Mutating an antibody Fv against a cyclic-phosphate processing Receiver domain

The target is a cyclic-phosphate processing Receiver domain-containing protein from Mycobacteriales.

Target sequence: MAPDVVGNRLKFSGRSAPVPVLSPPMKLFVDDLRDPPDTTWTVVRTSAEALEILRSGVLVTDLSLDHDLGGDDTSRPVVLYLAEYGGWPAIVRVHSANPVGIEWLTGMVERYGPGVSR

Starting Fv, with each chain numbered sequentially: VH: QVQLQESGPGLVKPSETLSLTCTVSGGSVSSEDYDWGWIRQPPGKGLEWIGSIDYDRITSYNPSLKSRVTISVDTSKNQFSLKMNSMTAADTAVYYCARQIRIYSGPNGPGFLGGFDYWGQGTLVTVSS VL: QSALTQPPSVSGAPGQRVAISCTGSSANVGTGNGVHWYQQLPRTAPKLLIYGNNKRPSGVPDRFSGSQSGTSASLVITGLQPEDEADYFCQSYDIRIKMNVFGTGTKVTVL

Modelled complex:
Amino acid sequence: MAPDVVGNRLKFSGRSAPVPVLSPPMKLFVDDLRDPPDTTWTVVRTSAEALEILRSGVLVTDLSLDHDLGGDDTSRPVVLYLAEYGGWPAIVRVHSANPVGIEWLTGMVERYGPGVSR
Amino acid sequence: QVQLQESGPGLVKPSETLSLTCTVSGGSVSSEDYDWGWIRQPPGKGLEWIGSIDYDRITSYNPSLKSRVTISVDTSKNQFSLKMNSMTAADTAVYYCARQIRIYSGPNGPGFLGGFDYWGQGTLVTVSS
Amino acid sequence: QSALTQPPSVSGAPGQRVAISCTGSSANVGTGNGVHWYQQLPRTAPKLLIYGNNKRPSGVPDRFSGSQSGTSASLVITGLQPEDEADYFCQSYDIRIKMNVFGTGTKVTVL
């Protein structure tokens, strides 16, 4: 009667021990206003939300960054966190149209990260 | 030489959905160098950007229109399209498709936006019963 | 700001100089994206006239020039000719609201 899987849990032959939940790798799209190319992306709207995910230990394989995130918020704290602590997604894109923001983000990702992908 | 041509109905009833298609010839909608935009102009009035789609299919919309606009691309037909719901008389305008230059600062760097260098001829859409 | 401010009209005699202002904000005209200008002849689509503040596409006469300073831009037409009678629009990208913003438009009349 008990469900074999609730969310992403599995059961052992002893019938009640859960298997640890594993999150799938994530493609993370950081933008306060625009929508990502498709539904395979997880969208966050602030630097704080992006940092919460990166600090959680979830594997992020693709990161796409806008620069300006509304008000005084930018994605600069996200890049600074990765530059200091590592754990860069293998693929980093910048999709901002702010020339100052593009230069800053791209420079940091090239210098400390995997380089910017198109 | 690149040419853009709008196609779609010239008359739409109030509350219905406008669908327009822009056919691109002499170039590719898949080019990384360009964004593809829709711009409208009410008769005798100014230009209003509706939205754009880039090579990567990231969409950007005028915030005042975002709730009722969808822009898409069909690479197999070399076309991009506009869908606008809930049309009213205030939406009567000439609708243009246009190509926007994307300017890159390096070979792998992201690009920022330049001008609209090629425009379609425009199509008048009238919203009337 | 959903439109850049332009004077509604300017006029000049043939051979004279006219200037068209385009006023925005630090989020649009004042960014590094540049200000672009379009000429729209009656019943035609706009045509790119100036891009990146001051650059002319191939085929645009050198009597058309542009500049940008602070949150304002200017289009100057020298040696005004009858065929320059048209509507002129500036345009910039606004980095805060992430939209392309056109100016209100200026009708140039050749006297």

All structures and binding outcomes here are computed predictions, and none comes from an assay.

The first mutant is H:D56N (H: and L: mark the binder's heavy and light chains, and target residues have no prefix). This CDR-H2 aspartate only grazes P37 and R93. The predicted result is a large improvement, so the mutant becomes the template, the best design so far and the base for further mutations. The asparagine keeps those faint contacts and also brushes R118, while its neighbor H:Y55 now rests against R118. Removing a negative charge at nearly constant size may help the loop settle, though such light contacts do not fully explain so large a gain.

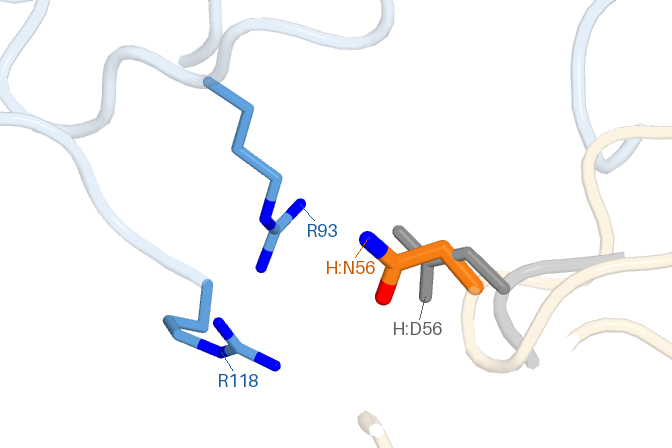
H:D56N with target R93 and R118, showing the old side chain in gray, the new one in orange and target residues in blue. Dashes in these pictures mark polar contacts in a single prediction; the text goes by what most predictions agree on, which may be fewer bonds.

H:I58L alters a CDR-H2 isoleucine that lies against F29, P37 and H95. With this mutation, the binder is expected to engage the target better, and it joins the template. Leucine keeps F29 and H95 but trades P37 for R34, and the backbone of H:P107 gains a hydrogen bond to R118. Leucine is the same size as isoleucine but branches farther from the backbone, which probably fits this patch better.

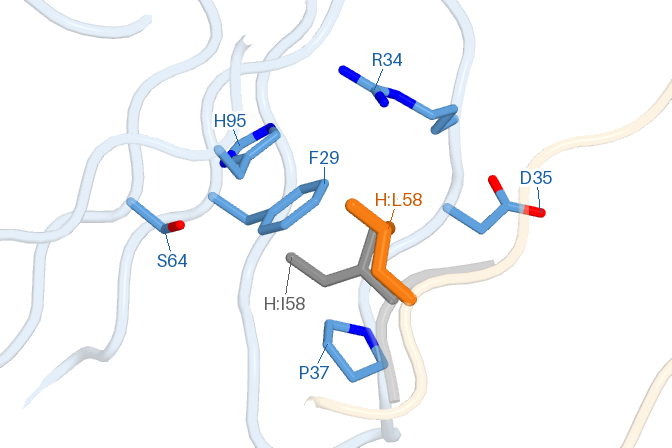
H:I58L with target F29, R34, P37 and H95 among the surrounding residues.

In CDR-H3, H:P110A replaces a proline that sits on V94, I102 and T106. It leaves predicted binding about the same, and the template keeps proline. Alanine gives up T106 but still reaches V94 and I102, suggesting that a small nonpolar side chain is enough for this hydrophobic spot.

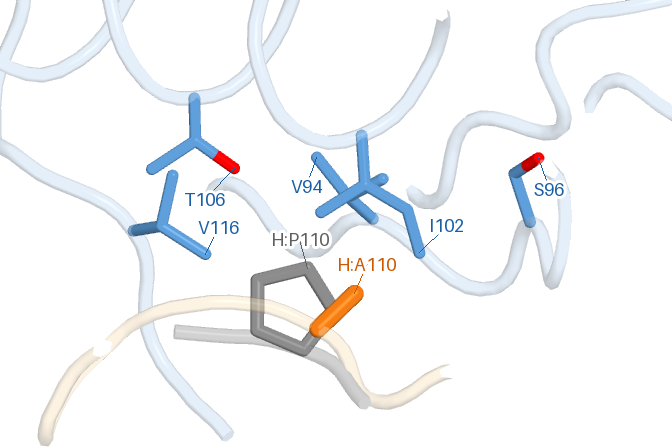
H:P110A with target V94, S96, I102, T106 and V116.

L:R96S changes a CDR-L3 arginine that hydrogen bonds to the backbone of G71. Compared with the template, the mutant is computed to bind worse and is set aside. Serine makes only glancing contact with L33, and it is probably too short to reach the G71 backbone.

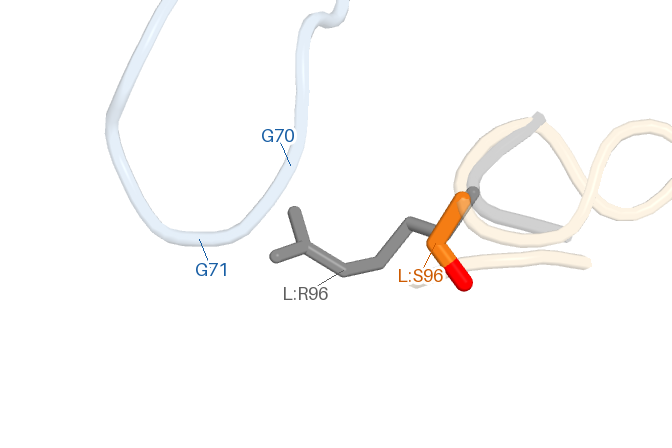
L:R96S with target G70 and G71.

H:G109S adds a small polar side chain to a CDR-H3 glycine that skims V116 and R118. In this mutant the modelled interaction is roughly preserved, and the template is unchanged. Serine lightly touches I102 and R118, so there seems to be room for it but no useful partner for its hydroxyl.

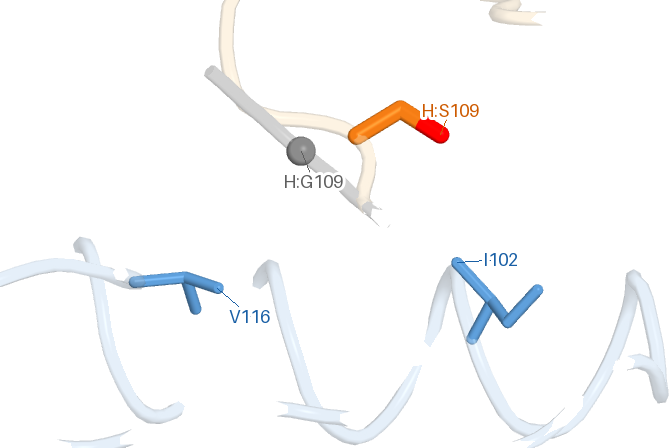
H:G109S with target I102 and V116.

H:L113F puts an aromatic ring in place of the CDR-H3 leucine resting on A97. This mutant is predicted to bind far less tightly than the template, so leucine stays. Phenylalanine still meets A97, but L:N33 in CDR-L1 loses its packing against P99. The larger, stiffer ring may nudge the target away from the light chain.

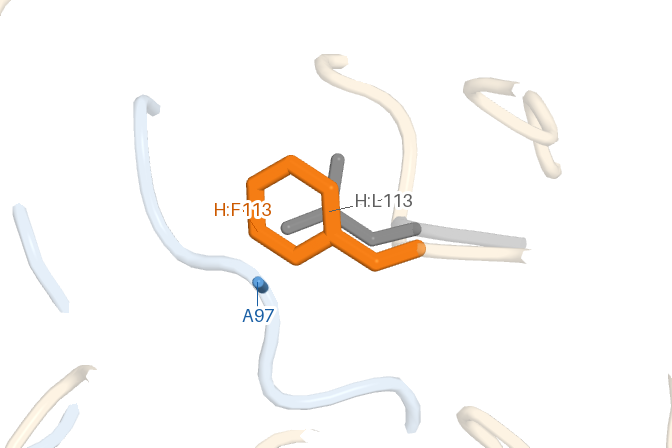
H:L113F with target A97.

H:G111A adds a methyl group to a CDR-H3 glycine in faint contact with S96, A97 and I102. The prediction is a setback, and glycine is retained. Alanine has the same faint contacts, but H:Y55 comes away from R118. Glycine allows backbone angles that are costly for alanine, so a change in loop shape is a plausible cause.

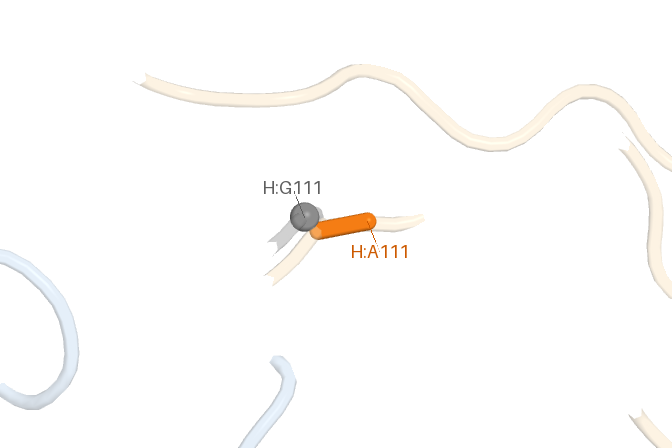
H:G111A, with no target residue near enough to be drawn.

L:I95V shortens the CDR-L3 isoleucine that leans on N98. If the binder takes on this mutation, its engagement is expected to be impaired, so the template keeps isoleucine. Valine also leans on N98, and the contacts alone do not explain the loss. Being one carbon smaller, it may bury less surface.

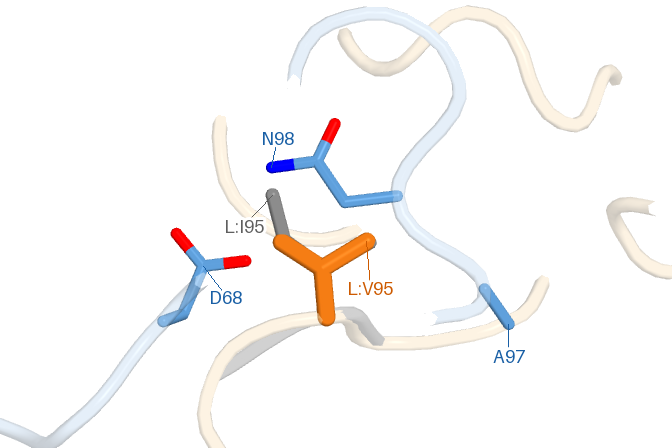
L:I95V with target D68, A97 and N98.

The next mutant is H:P110A + H:F112W + L:T31S + L:I97K. In CDR-H3, the proline contacts V94, I102 and T106, and the phenylalanine covers A97 and P99. The CDR-L1 threonine has no lasting contact with the target, and the CDR-L3 isoleucine just brushes L33. Together the mutations strengthen predicted binding, and all four enter the template.

H:A110 holds V94 and I102, while H:W112 covers A97 and P99 and extends to I102. L:S31 grazes N98 and P99, and L:K97 remains at the edge of L33. Tryptophan's broader ring is a plausible source of the gain, since H:P110A alone is about neutral, but this mutant cannot assign credit to any one change.

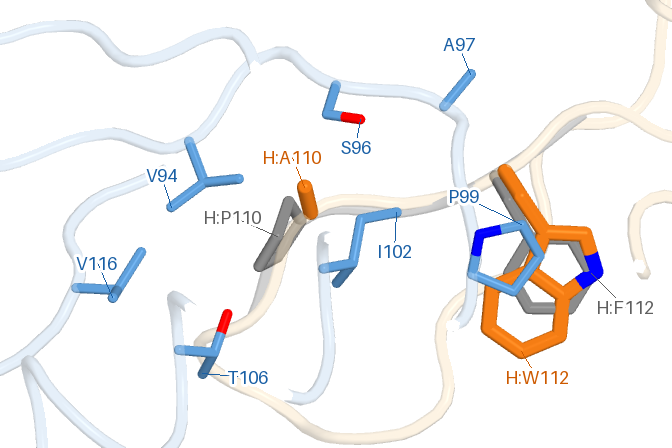
H:P110A + H:F112W with target residues including V94, A97, P99, I102 and T106.

H:L113R brings a positive charge to the CDR-H3 site where leucine lies on A97. Against the template, it is computed to be far worse and is dropped. Arginine no longer packs against A97 and sits near the similarly charged R34. H:N108 gains contact with R118, but the H:P107 hydrogen bond to R118 and the packing of L:N33 on P99 both go. Repulsion probably contributes. Since uncharged phenylalanine also fares badly and disturbs the same P99 contact, the site seems to need leucine's size and shape as well.

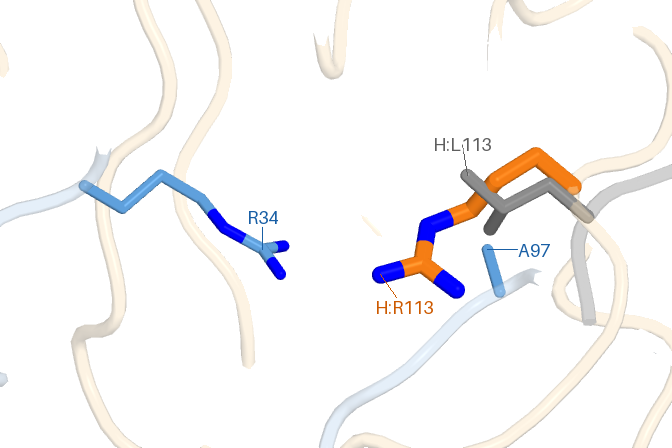
H:L113R with target R34 and A97.

L:S31T restores the original CDR-L1 residue where serine lightly touches N98 and P99. The predicted interaction is essentially preserved in this mutant, and the template keeps serine. Threonine touches the same residues just as lightly. Its extra methyl seems unimportant, which suggests that L:T31S contributes little to the earlier combined gain.

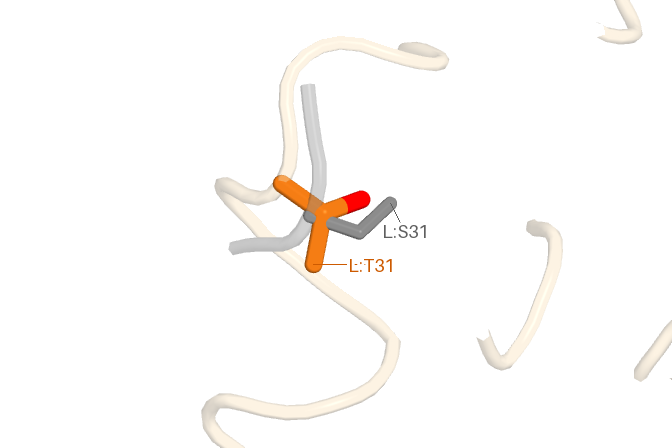
L:S31T, with no target residue close enough to appear.

H:S60E places an acid in CDR-H2, where serine only skims R34. The mutant is expected to bind less tightly than the template and is not kept. Yet glutamate lies along R34 and forms a salt bridge with it. R34 is now also close to the positive L:K98, and that repulsion, along with the cost of stripping water from a carboxylate, may outweigh the new pairing.

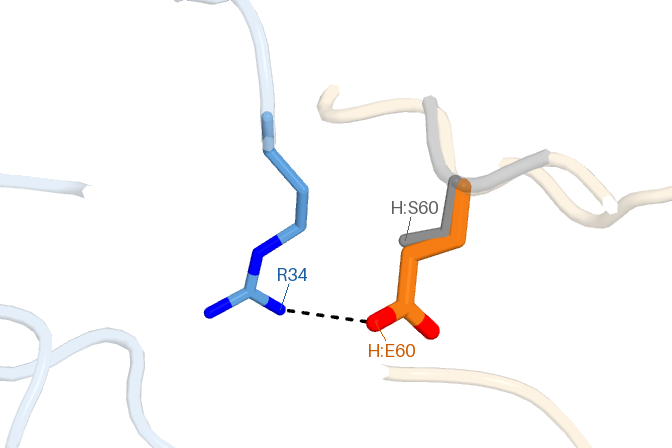
H:S60E with target R34.

H:R57G + H:L58I + H:P107R + H:N108G changes two loops at once. In CDR-H2, the arginine grazes P37 and the leucine fits against F29, R34 and H95. In CDR-H3, the proline's backbone hydrogen bonds to R118, and the asparagine brushes E110, V116 and R118. The predicted result is a large setback, and none of these mutations is carried forward.

H:G57 still grazes P37, H:I58 trades R34 for P37, H:R107 finds no stable partner, and H:G108 skims T106, V116 and R118. Elsewhere, H:W112 loses its packing on A97, as does L:N33 on P99. Removing a proline and adding two glycines may loosen the loops, and H:L58I undoes an earlier gain, but the share of each cannot be separated.

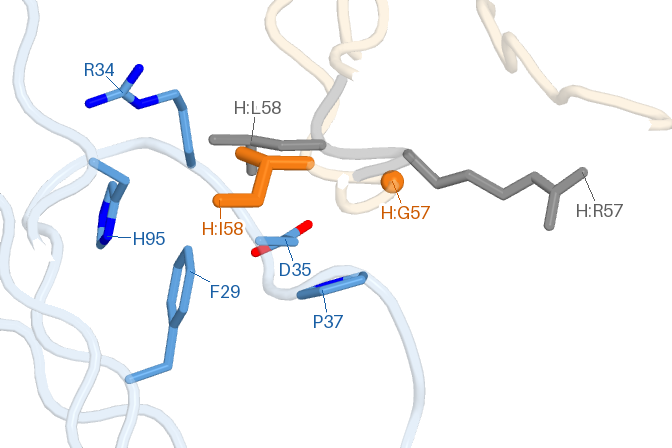
H:R57G + H:L58I with target F29, R34, D35, P37 and H95.

H:Y55E swaps the CDR-H2 tyrosine lying against R118 for an acid. With this change, engagement is predicted to be impaired, and tyrosine stays. Glutamate makes no lasting target contact despite the opposite charge on R118, and the H:P107 hydrogen bond disappears too. The tyrosine ring likely gives R118 a surface to rest on, holding it in place for CDR-H3.

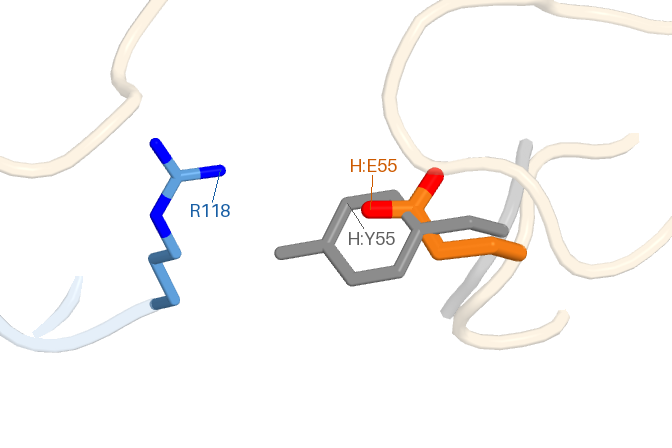
H:Y55E with target R118.

The best design overall carries H:D56N + H:I58L + H:P110A + H:F112W + L:T31S + L:I97K. It is predicted to bind far better than the starting Fv, and its interface is modelled with confidence.

Final Fv: VH: QVQLQESGPGLVKPSETLSLTCTVSGGSVSSEDYDWGWIRQPPGKGLEWIGSIDYNRLTSYNPSLKSRVTISVDTSKNQFSLKMNSMTAADTAVYYCARQIRIYSGPNGAGWLGGFDYWGQGTLVTVSS VL: QSALTQPPSVSGAPGQRVAISCTGSSANVGSGNGVHWYQQLPRTAPKLLIYGNNKRPSGVPDRFSGSQSGTSASLVITGLQPEDEADYFCQSYDIRKKMNVFGTGTKVTVL

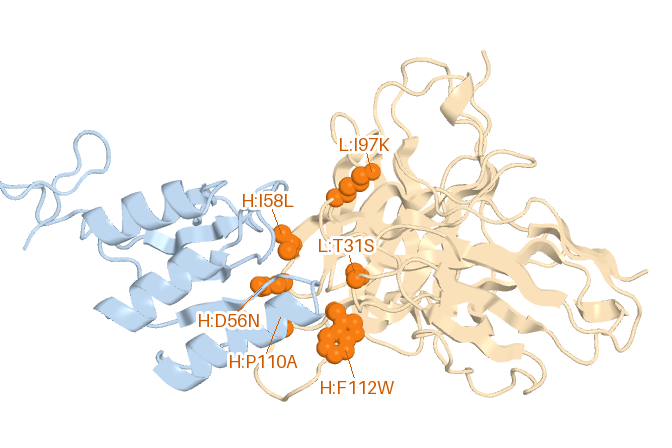
The final complex, with the target in pale blue, the binder in pale orange and side chains that differ from the start as orange spheres.

The predictions favor a binder that surrounds R118 with the rings of H:Y55 and H:Y104, a salt bridge from H:E32, and backbone hydrogen bonds from H:G106 and H:P107. Nearby, they prefer neutral asparagine to aspartate at H:56, and leucine to isoleucine at H:58, facing F29, R34 and H95.

Along the target stretch from V94 to I102, they favor closely fitted, mostly nonpolar side chains: alanine or proline at H:110, a large aromatic at H:112, leucine at H:113 and isoleucine at L:95, with glycine kept at H:111. L:Y93 and L:N33 add contacts around A97 and P99. Long basic side chains appear to suit the adjoining target loops, where L:R96 reaches the G71 backbone and L:K98 pairs with D32 and D66. Framework H:K66 also bonds to the L33 backbone, though neither lysine is tested by mutation.

The predictions argue most strongly against phenylalanine or arginine at H:113 and against the combined changes at H:57, H:58, H:107 and H:108. They also disfavor shortening L:I95 or L:R96, and placing glutamate at H:55 or H:60 simply because a target arginine is near.